The target was a 2'-5' RNA ligase family protein from Crossiella.

Target sequence: MAALGTTALLILAPAAEPLLAAARAVNPATVRPGLPAHVTVSYPFVPFAEDLIDAVRSLAADTSPLDLTLAEVVARPGFLAVSAPGAQELADRAGRRWPWLRPYDGRFGERPPTHLTVALGASAAEADRIGERVRALLPIRVGATGLELVERTVRGWQVRLSAPFGPG

Starting minibinder sequence: SVKDEVIAKMEALLEEWRQKKAEAIANGAESFEIAILKFIVQMIEDTLEEVKSKPSDPANNEEFRQLFKDLLARIDALEYGDLN

In silico complex, binder last:
């Protein structure tokens, strides 16, 4: 479980909510409650502080609006996602700006490919069923216009800052 | 036997996660956190039942090992695979 005060940088992806619904139809326990469809740019991120606000806004302002194409299912035991390669350059820029941060505390490599998580903890049989439903809904295009800085609180993940991307 | 060794590891894991769930409930954890702990406990129980249902035949040894490896991967994904 993430500690209170942990932060993340996300792209929210409401067009992808049907993918999470497909996983819920198979097993609702595999879908994280209280967290909308998203692509993670950086997690765990820097603790919230006033000087962080300008840094996040600067990163976003240097990014043009993204058109993310979600077309490919990625699966490993207990992990089912859709690849989001259109976010990779932004995630790489965040990594260069905060180079001491370790994505997922190093558990998934130095530079995990950007993705939208659909289901966690599914059995092999459940993952097959979810994958079938998800593939029937792909491709999905997500228009992304900004970054969301979220913080883990006693009420779950809360948005602390919405930072718009720069003009196209 | 490989079956007995895998069962022992799974039973130890089950006790560990049952204790984590009990502590979270006693400490007033949020309902979604408790739901994740319930899911982990249930998946260990289900996997343990699957292993126990199969004979201790050397032909099953690789399957027993793989069920345990997959169980650990499922728990790891819930702990670290996305925002919690």
């Amino acid at each position: 479980m993430a500690a209170l005060g942990t932060t993340a940088l996300l792209i929210l992806a409401p067009a992808a909510e049907p993918l999470l619904a497909a996983a819920r139809a198979v097993n609702p326990a595999t879908v994280r409650p209280g967290l909308p469809a998203h692509v993670t740019v950086s997690y765990p991120f820097v603790p919230f502080a006033e000087d962080l606000i300008d840094a996040v806004r600067s990163l976003a302002a240097d990014t043009s609006p993204l058109d993310l194409t979600l077309a490919e299912v990625v699966a490993r035991p207990g992990f089912l996602a859709v690849s989001a390669p259109g976010a990779q350059e932004l995630a790489d820029r965040a990594g260069r700006r905060w180079p001491w941060l370790r994505p997922y505390d190093g558990r998934f490599g130095e530079r995990p490919p950007t993705h939208l998580t659909v289901a966690l903890g599914a059995s092999a049989a459940e993952a097959d069923r979810i994958g079938e439903r998800v593939r029937a809904l792909l491709p999905i295009r997500v228009g992304a216009t900004g970054l969301e800085l979220v913080e883990r609180t006693v009420r779950g993940w809360q948005v602390r800052l919405s930072a718009p991307f720069g003009p196209g | 036997s490989v079956k007995d060794e895998v069962i022992a590891k799974m039973e130890a894991l089950l006790e560990e996660w049952r204790q984590k769930k009990a502590e979270a409930i006693a400490n007033g954890a949020e309902s979604f956190e408790i739901a994740i702990l319930k899911f982990i406990v249930q998946m260990i129980e289900d996997t343990l039942e699957e292993v126990k249902s199969k004979p201790s035949d050397p032909a099953n040894n690789e399957e027993f090992r793989q069920l345990f490896k997959d169980l650990l991967a499922r728990i790891d994904a819930l702990e670290y695979g996305d925002l919690n």

All structures and outcomes below came from computational prediction, and none was checked by experiment.

The first mutant carried D76V, in the binder's third helix, where the aspartate had formed a salt bridge with target R107. It was predicted to underperform the incumbent, the best design so far, which here was the starting sequence. Valine made no lasting contact with the target, so a polar interaction had probably been given up with nothing to replace it.

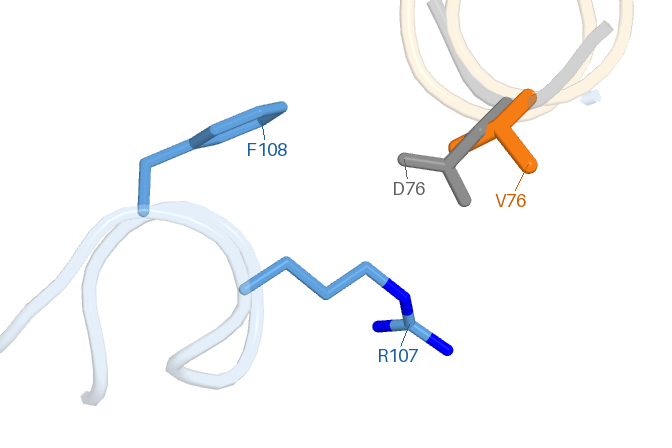
D76V is shown near target R107 and F108, with the old side chain in gray, the new one in orange and target residues in blue. Dashes in these pictures mark polar contacts in a single prediction; the text counts only contacts that most of the models share.

G81M added a side chain to the binder's C-terminal loop, where glycine had only grazed target F79, Y104, F108, T117 and L120. In the model, it appeared to impair binding. Methionine did rest against F79, F108 and L120, but the loop may have needed glycine's small size or backbone freedom more than extra hydrophobic contact.

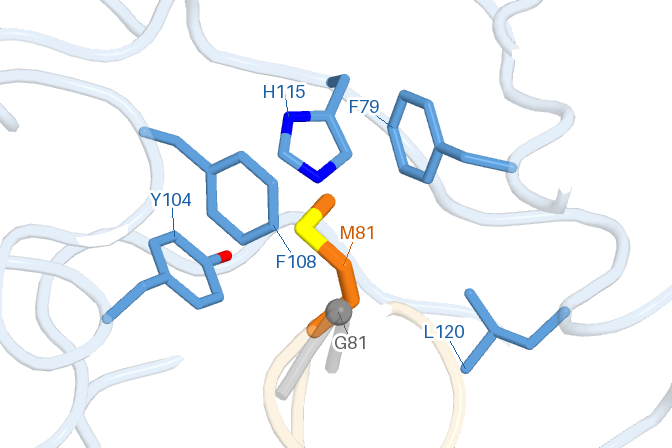
G81M is shown with target F79, Y104, F108, H115 and L120.

G81F placed an aromatic ring at the same lightly touching position. It made predicted binding weaker. The ring lay against target Y104, F108 and L120, and the residue's backbone hydrogen-bonded to target R32. Two different hydrophobic side chains had now found partners without benefit, which strengthened the case for glycine.

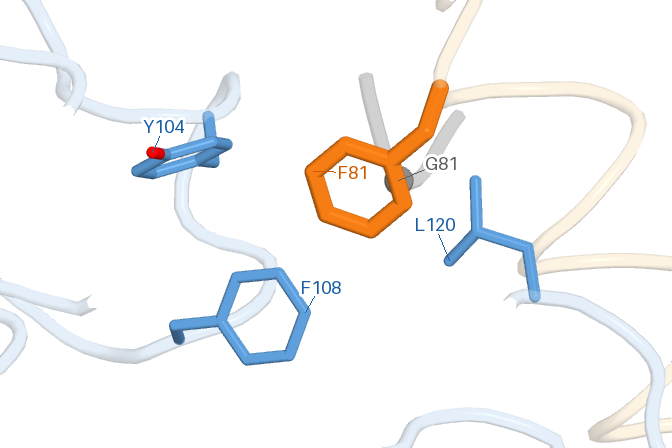
G81F is shown with target Y104, F108 and L120, the old binder overlaid on the new pose.

F39R changed a phenylalanine in the binder's second helix that had sat against target A29, T30 and G121. Its interest lay in a predicted decline in binding. Arginine still touched A29 and hydrogen-bonded to its backbone, but lost T30 and G121. A flexible, charged chain was probably a poor substitute for a flat ring over these small residues.

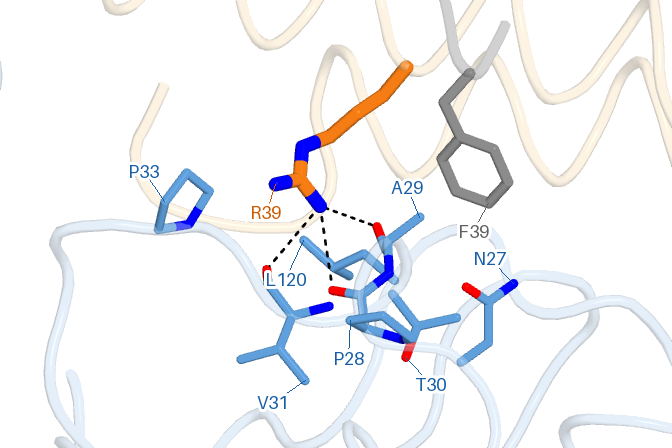
F39R is shown with nearby target residues, including A29, T30 and L120.

F39E tested the opposite charge on that patch of target A29, T30 and G121. This mutant was predicted to fall far short of the incumbent. Glutamate kept the A29 contact and formed a salt bridge with target R32, yet the ion pair apparently could not repay the loss of nonpolar surface.

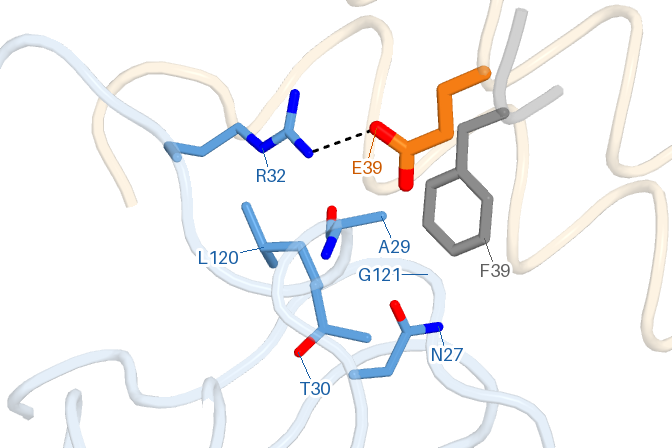
F39E is shown with target A29, T30, R32, G121 and their neighbors.

E30S shortened a binder loop residue that had only brushed target V154. It appeared to have essentially no effect on computed binding. Serine made no persistent contact, suggesting that the glutamate had contributed little.

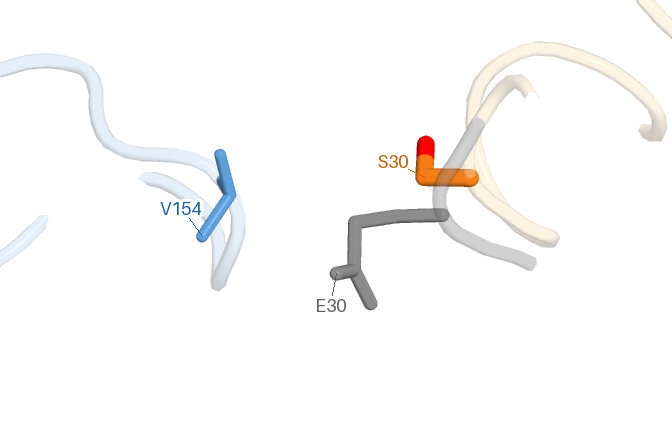
E30S is shown beside target V154.

D82E lengthened an acidic side chain in the binder's C-terminal loop, where aspartate had hydrogen-bonded to target H38 and touched T117. The substitution made modelled binding weaker. Glutamate gave up H38 and instead hydrogen-bonded to target T40, Y104, H115 and T117. This richer network did not explain the decline, although drawing a carboxylate further out of water can cost more than new hydrogen bonds return.

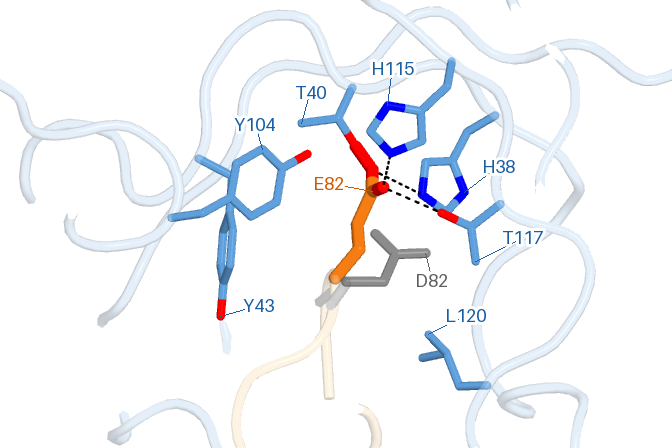
D82E is shown with target residues including H38, T40, Y104, H115 and T117.

L78W enlarged a leucine in the binder's third helix that had rested on target L120 and G121. It was notable for leaving predicted binding about where it was. Tryptophan kept L120 and exchanged G121 for target R32, to which its backbone also hydrogen-bonded. The site seemed to accommodate a larger hydrophobic group without rewarding it.

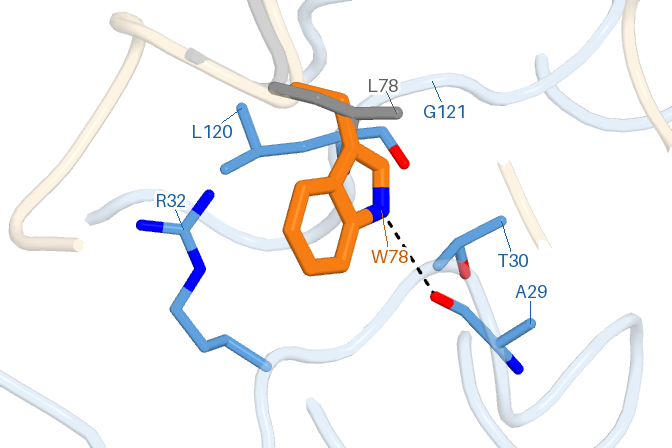
L78W is shown with target A29, T30, R32, L120 and G121.

E33I removed a charge from the binder's second helix, where glutamate had lain against target M1. The mutant was predicted to bind less well than the incumbent. Isoleucine still touched M1, and binder E30 gained a salt bridge with target R152, so the contacts offered no clear reason for the loss.

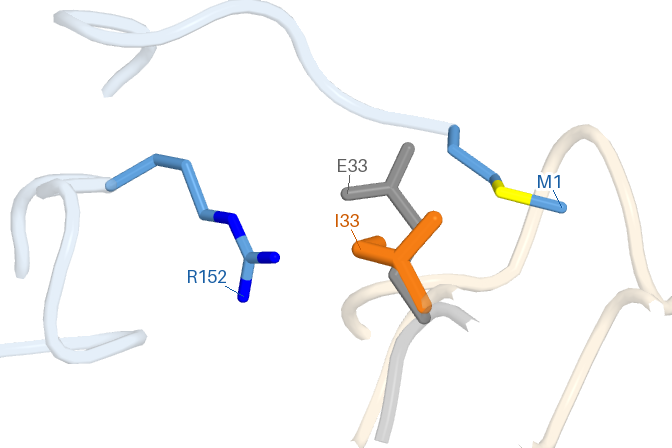
E33I is shown with target M1 and R152.

D76M returned to the binder aspartate that paired with target R107. In the prediction, it appeared to weaken binding. Like valine, methionine found no steady partner, and a new hydrogen bond from binder Y80 to R107 seemingly failed to compensate. Nonpolar side chains, short or long, had not engaged this part of the target.

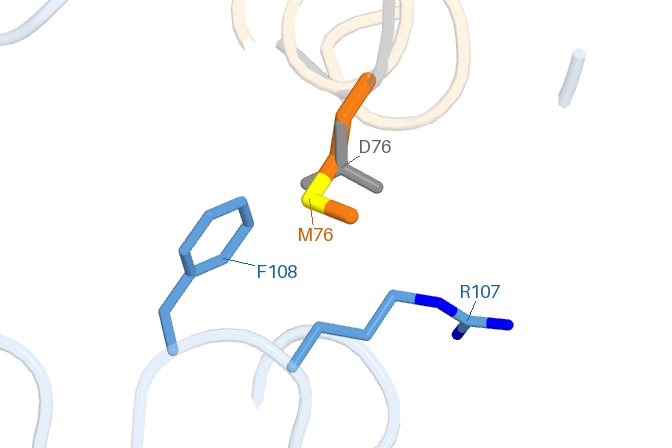
D76M is shown with target R107 and F108.

A77V added two methyl groups to an alanine in the binder's third helix that had sat against target G78. It made predicted binding much weaker. Valine touched target F79 and F108 instead, and the whole binder shifted: its F39 lost target A29 and T30, and its A73 lost target P77. Because glycine has no side chain, the helix had presumably approached the target backbone too closely to admit a branched residue.

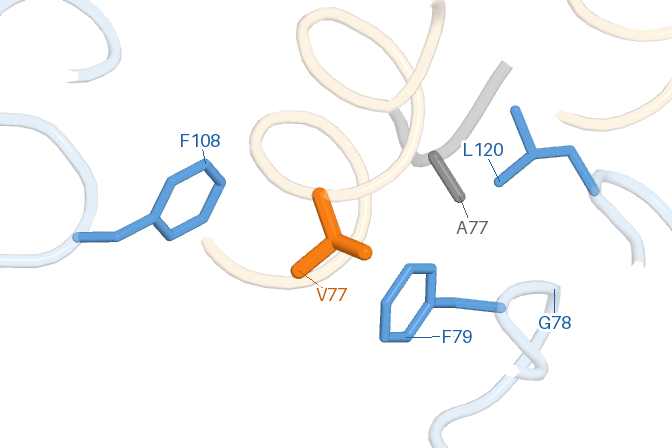
A77V is shown with target G78, F79, F108 and L120.

F39H put a smaller, polar ring in place of the binder phenylalanine that covered target A29, T30 and G121. It deserved attention for a steep drop in predicted binding. Histidine retained A29 and T30 and hydrogen-bonded to the A29 backbone. However, like arginine and glutamate, it was more polar than phenylalanine and did not keep G121, suggesting that the patch needed broad hydrophobic cover.

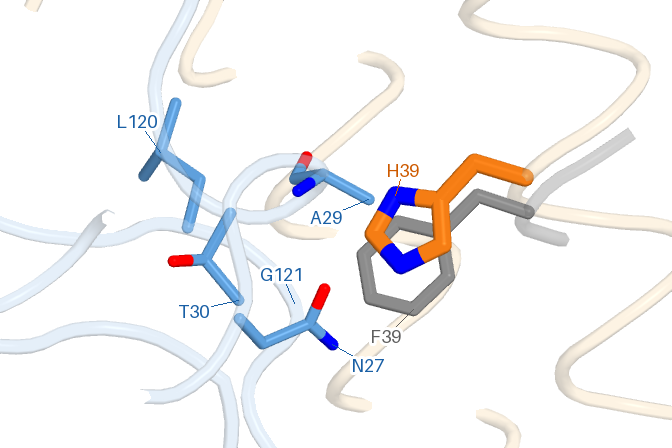
F39H is shown with target N27, A29, T30, L120 and G121.

M43I altered a methionine in the binder's second helix that had made only glancing contact with target G121. The mutant was predicted to outbind the incumbent and took its place, so subsequent mutants all carried I43. Isoleucine touched G121 just as lightly, leaving the gain unexplained by contacts. One possibility was that the stiffer side chain steadied the binder's own packing.

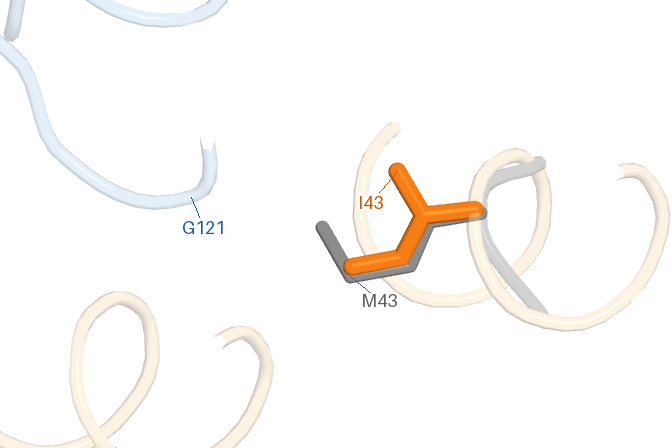
M43I is shown beside target G121.

I36T introduced a hydroxyl group into the binder's second helix, where isoleucine had leaned on target M1 and R32. It appeared to make little difference to modelled binding, and I36 was retained. Threonine kept M1 but lost R32, while binder D82 picked up a hydrogen bond to target H38. Either the lost contact mattered little or the changes offset each other.

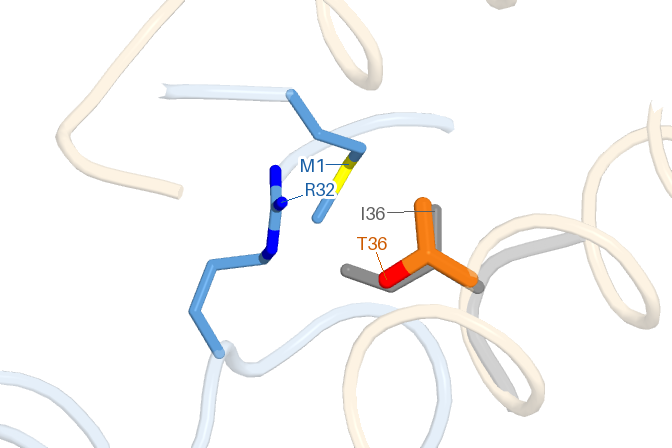
I36T is shown with target M1 and R32.

D76K reversed the charge of the binder's salt-bridge partner for target R107. Predicted binding was hardly different, and the incumbent kept its aspartate. Lysine lay along target R107 and F108 and hydrogen-bonded to the R107 backbone. The salt bridge itself therefore seemed dispensable. What aspartate and lysine shared, and valine and methionine lacked, was a polar interaction with R107.

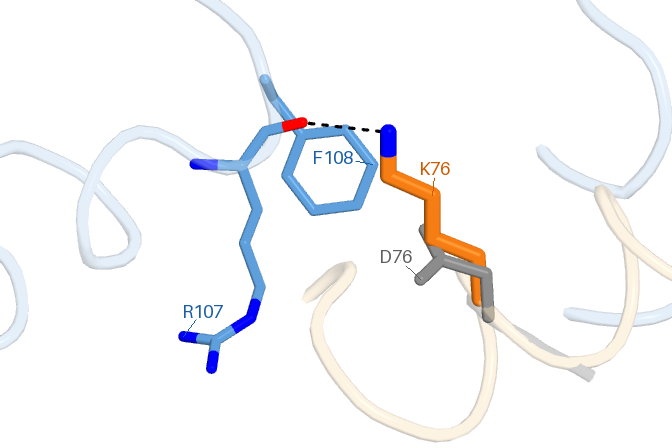
D76K is shown with target R107 and F108.

E30D removed a methylene group from the binder loop glutamate, which in the incumbent rested against target V154. It merited a look for improving predicted binding, and the mutant became the incumbent. Aspartate kept V154 and formed a salt bridge with target R152, while binder F32 gained contact with target R155 and G156. Since the short but neutral serine had brought no gain, the benefit plausibly came from holding a negative charge on a shorter tether near R152.

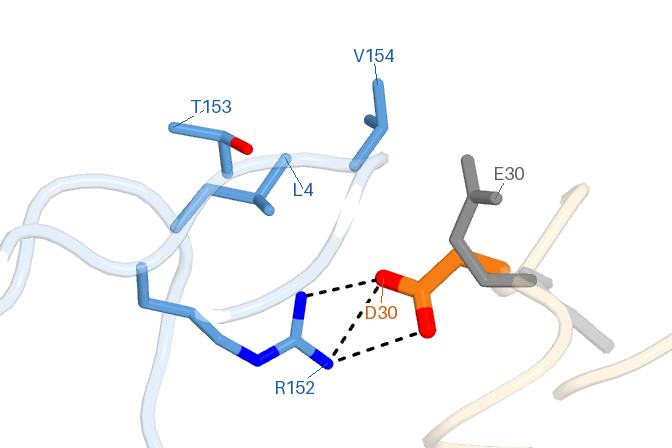
E30D is shown with target L4, R152, T153 and V154.

The best design overall was thus E30D/M43I, which had a confidently modelled interface and was predicted to bind far better than the starting minibinder.

Final sequence: SVKDEVIAKMEALLEEWRQKKAEAIANGADSFEIAILKFIVQIIEDTLEEVKSKPSDPANNEEFRQLFKDLLARIDALEYGDLN

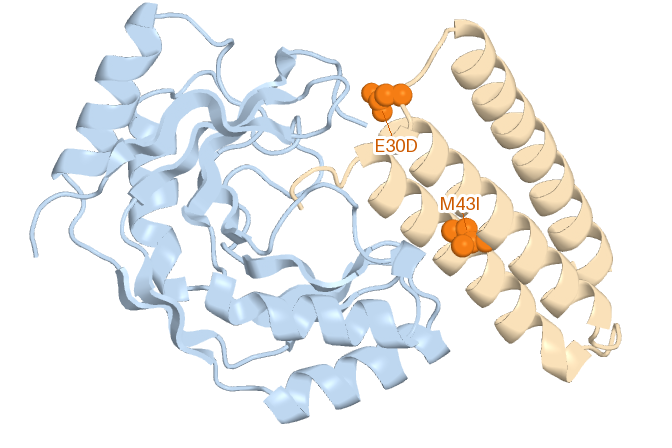
The final complex is shown with the target in pale blue, the binder in pale orange and the side chains changed by E30D/M43I as orange spheres.

Taken together, the predictions favored a binder with a hydrophobic ring, F39, over target A29, T30 and G121, and a small residue, A77, against target G78. They also favored glycine at binder position 81 and isoleucine over methionine at 43. Beside the target's arginines, they favored a short acidic side chain at binder position 30, facing R152, and a residue at 76 able to make a polar contact with R107, whether aspartate or lysine. Binder position 78 accepted leucine or tryptophan against target L120, and position 36 accepted isoleucine or threonine against target M1.

Other binder residues carried much of the modelled interface but were never varied. F32 lay against target P33, R155 and G156, R74 hydrogen-bonded to the backbone of target G121 and A122, and L83 nestled among target A8, L10, L35, H38, Y43 and W157.

The predictions argued most strongly against polar or charged replacements for binder F39 and added bulk at binder A77. They also disfavored large hydrophobic side chains at binder position 81, nonpolar ones at 76, isoleucine at 33 and glutamate at 82. On this target, preserving a close fit was favored over simply adding contacts.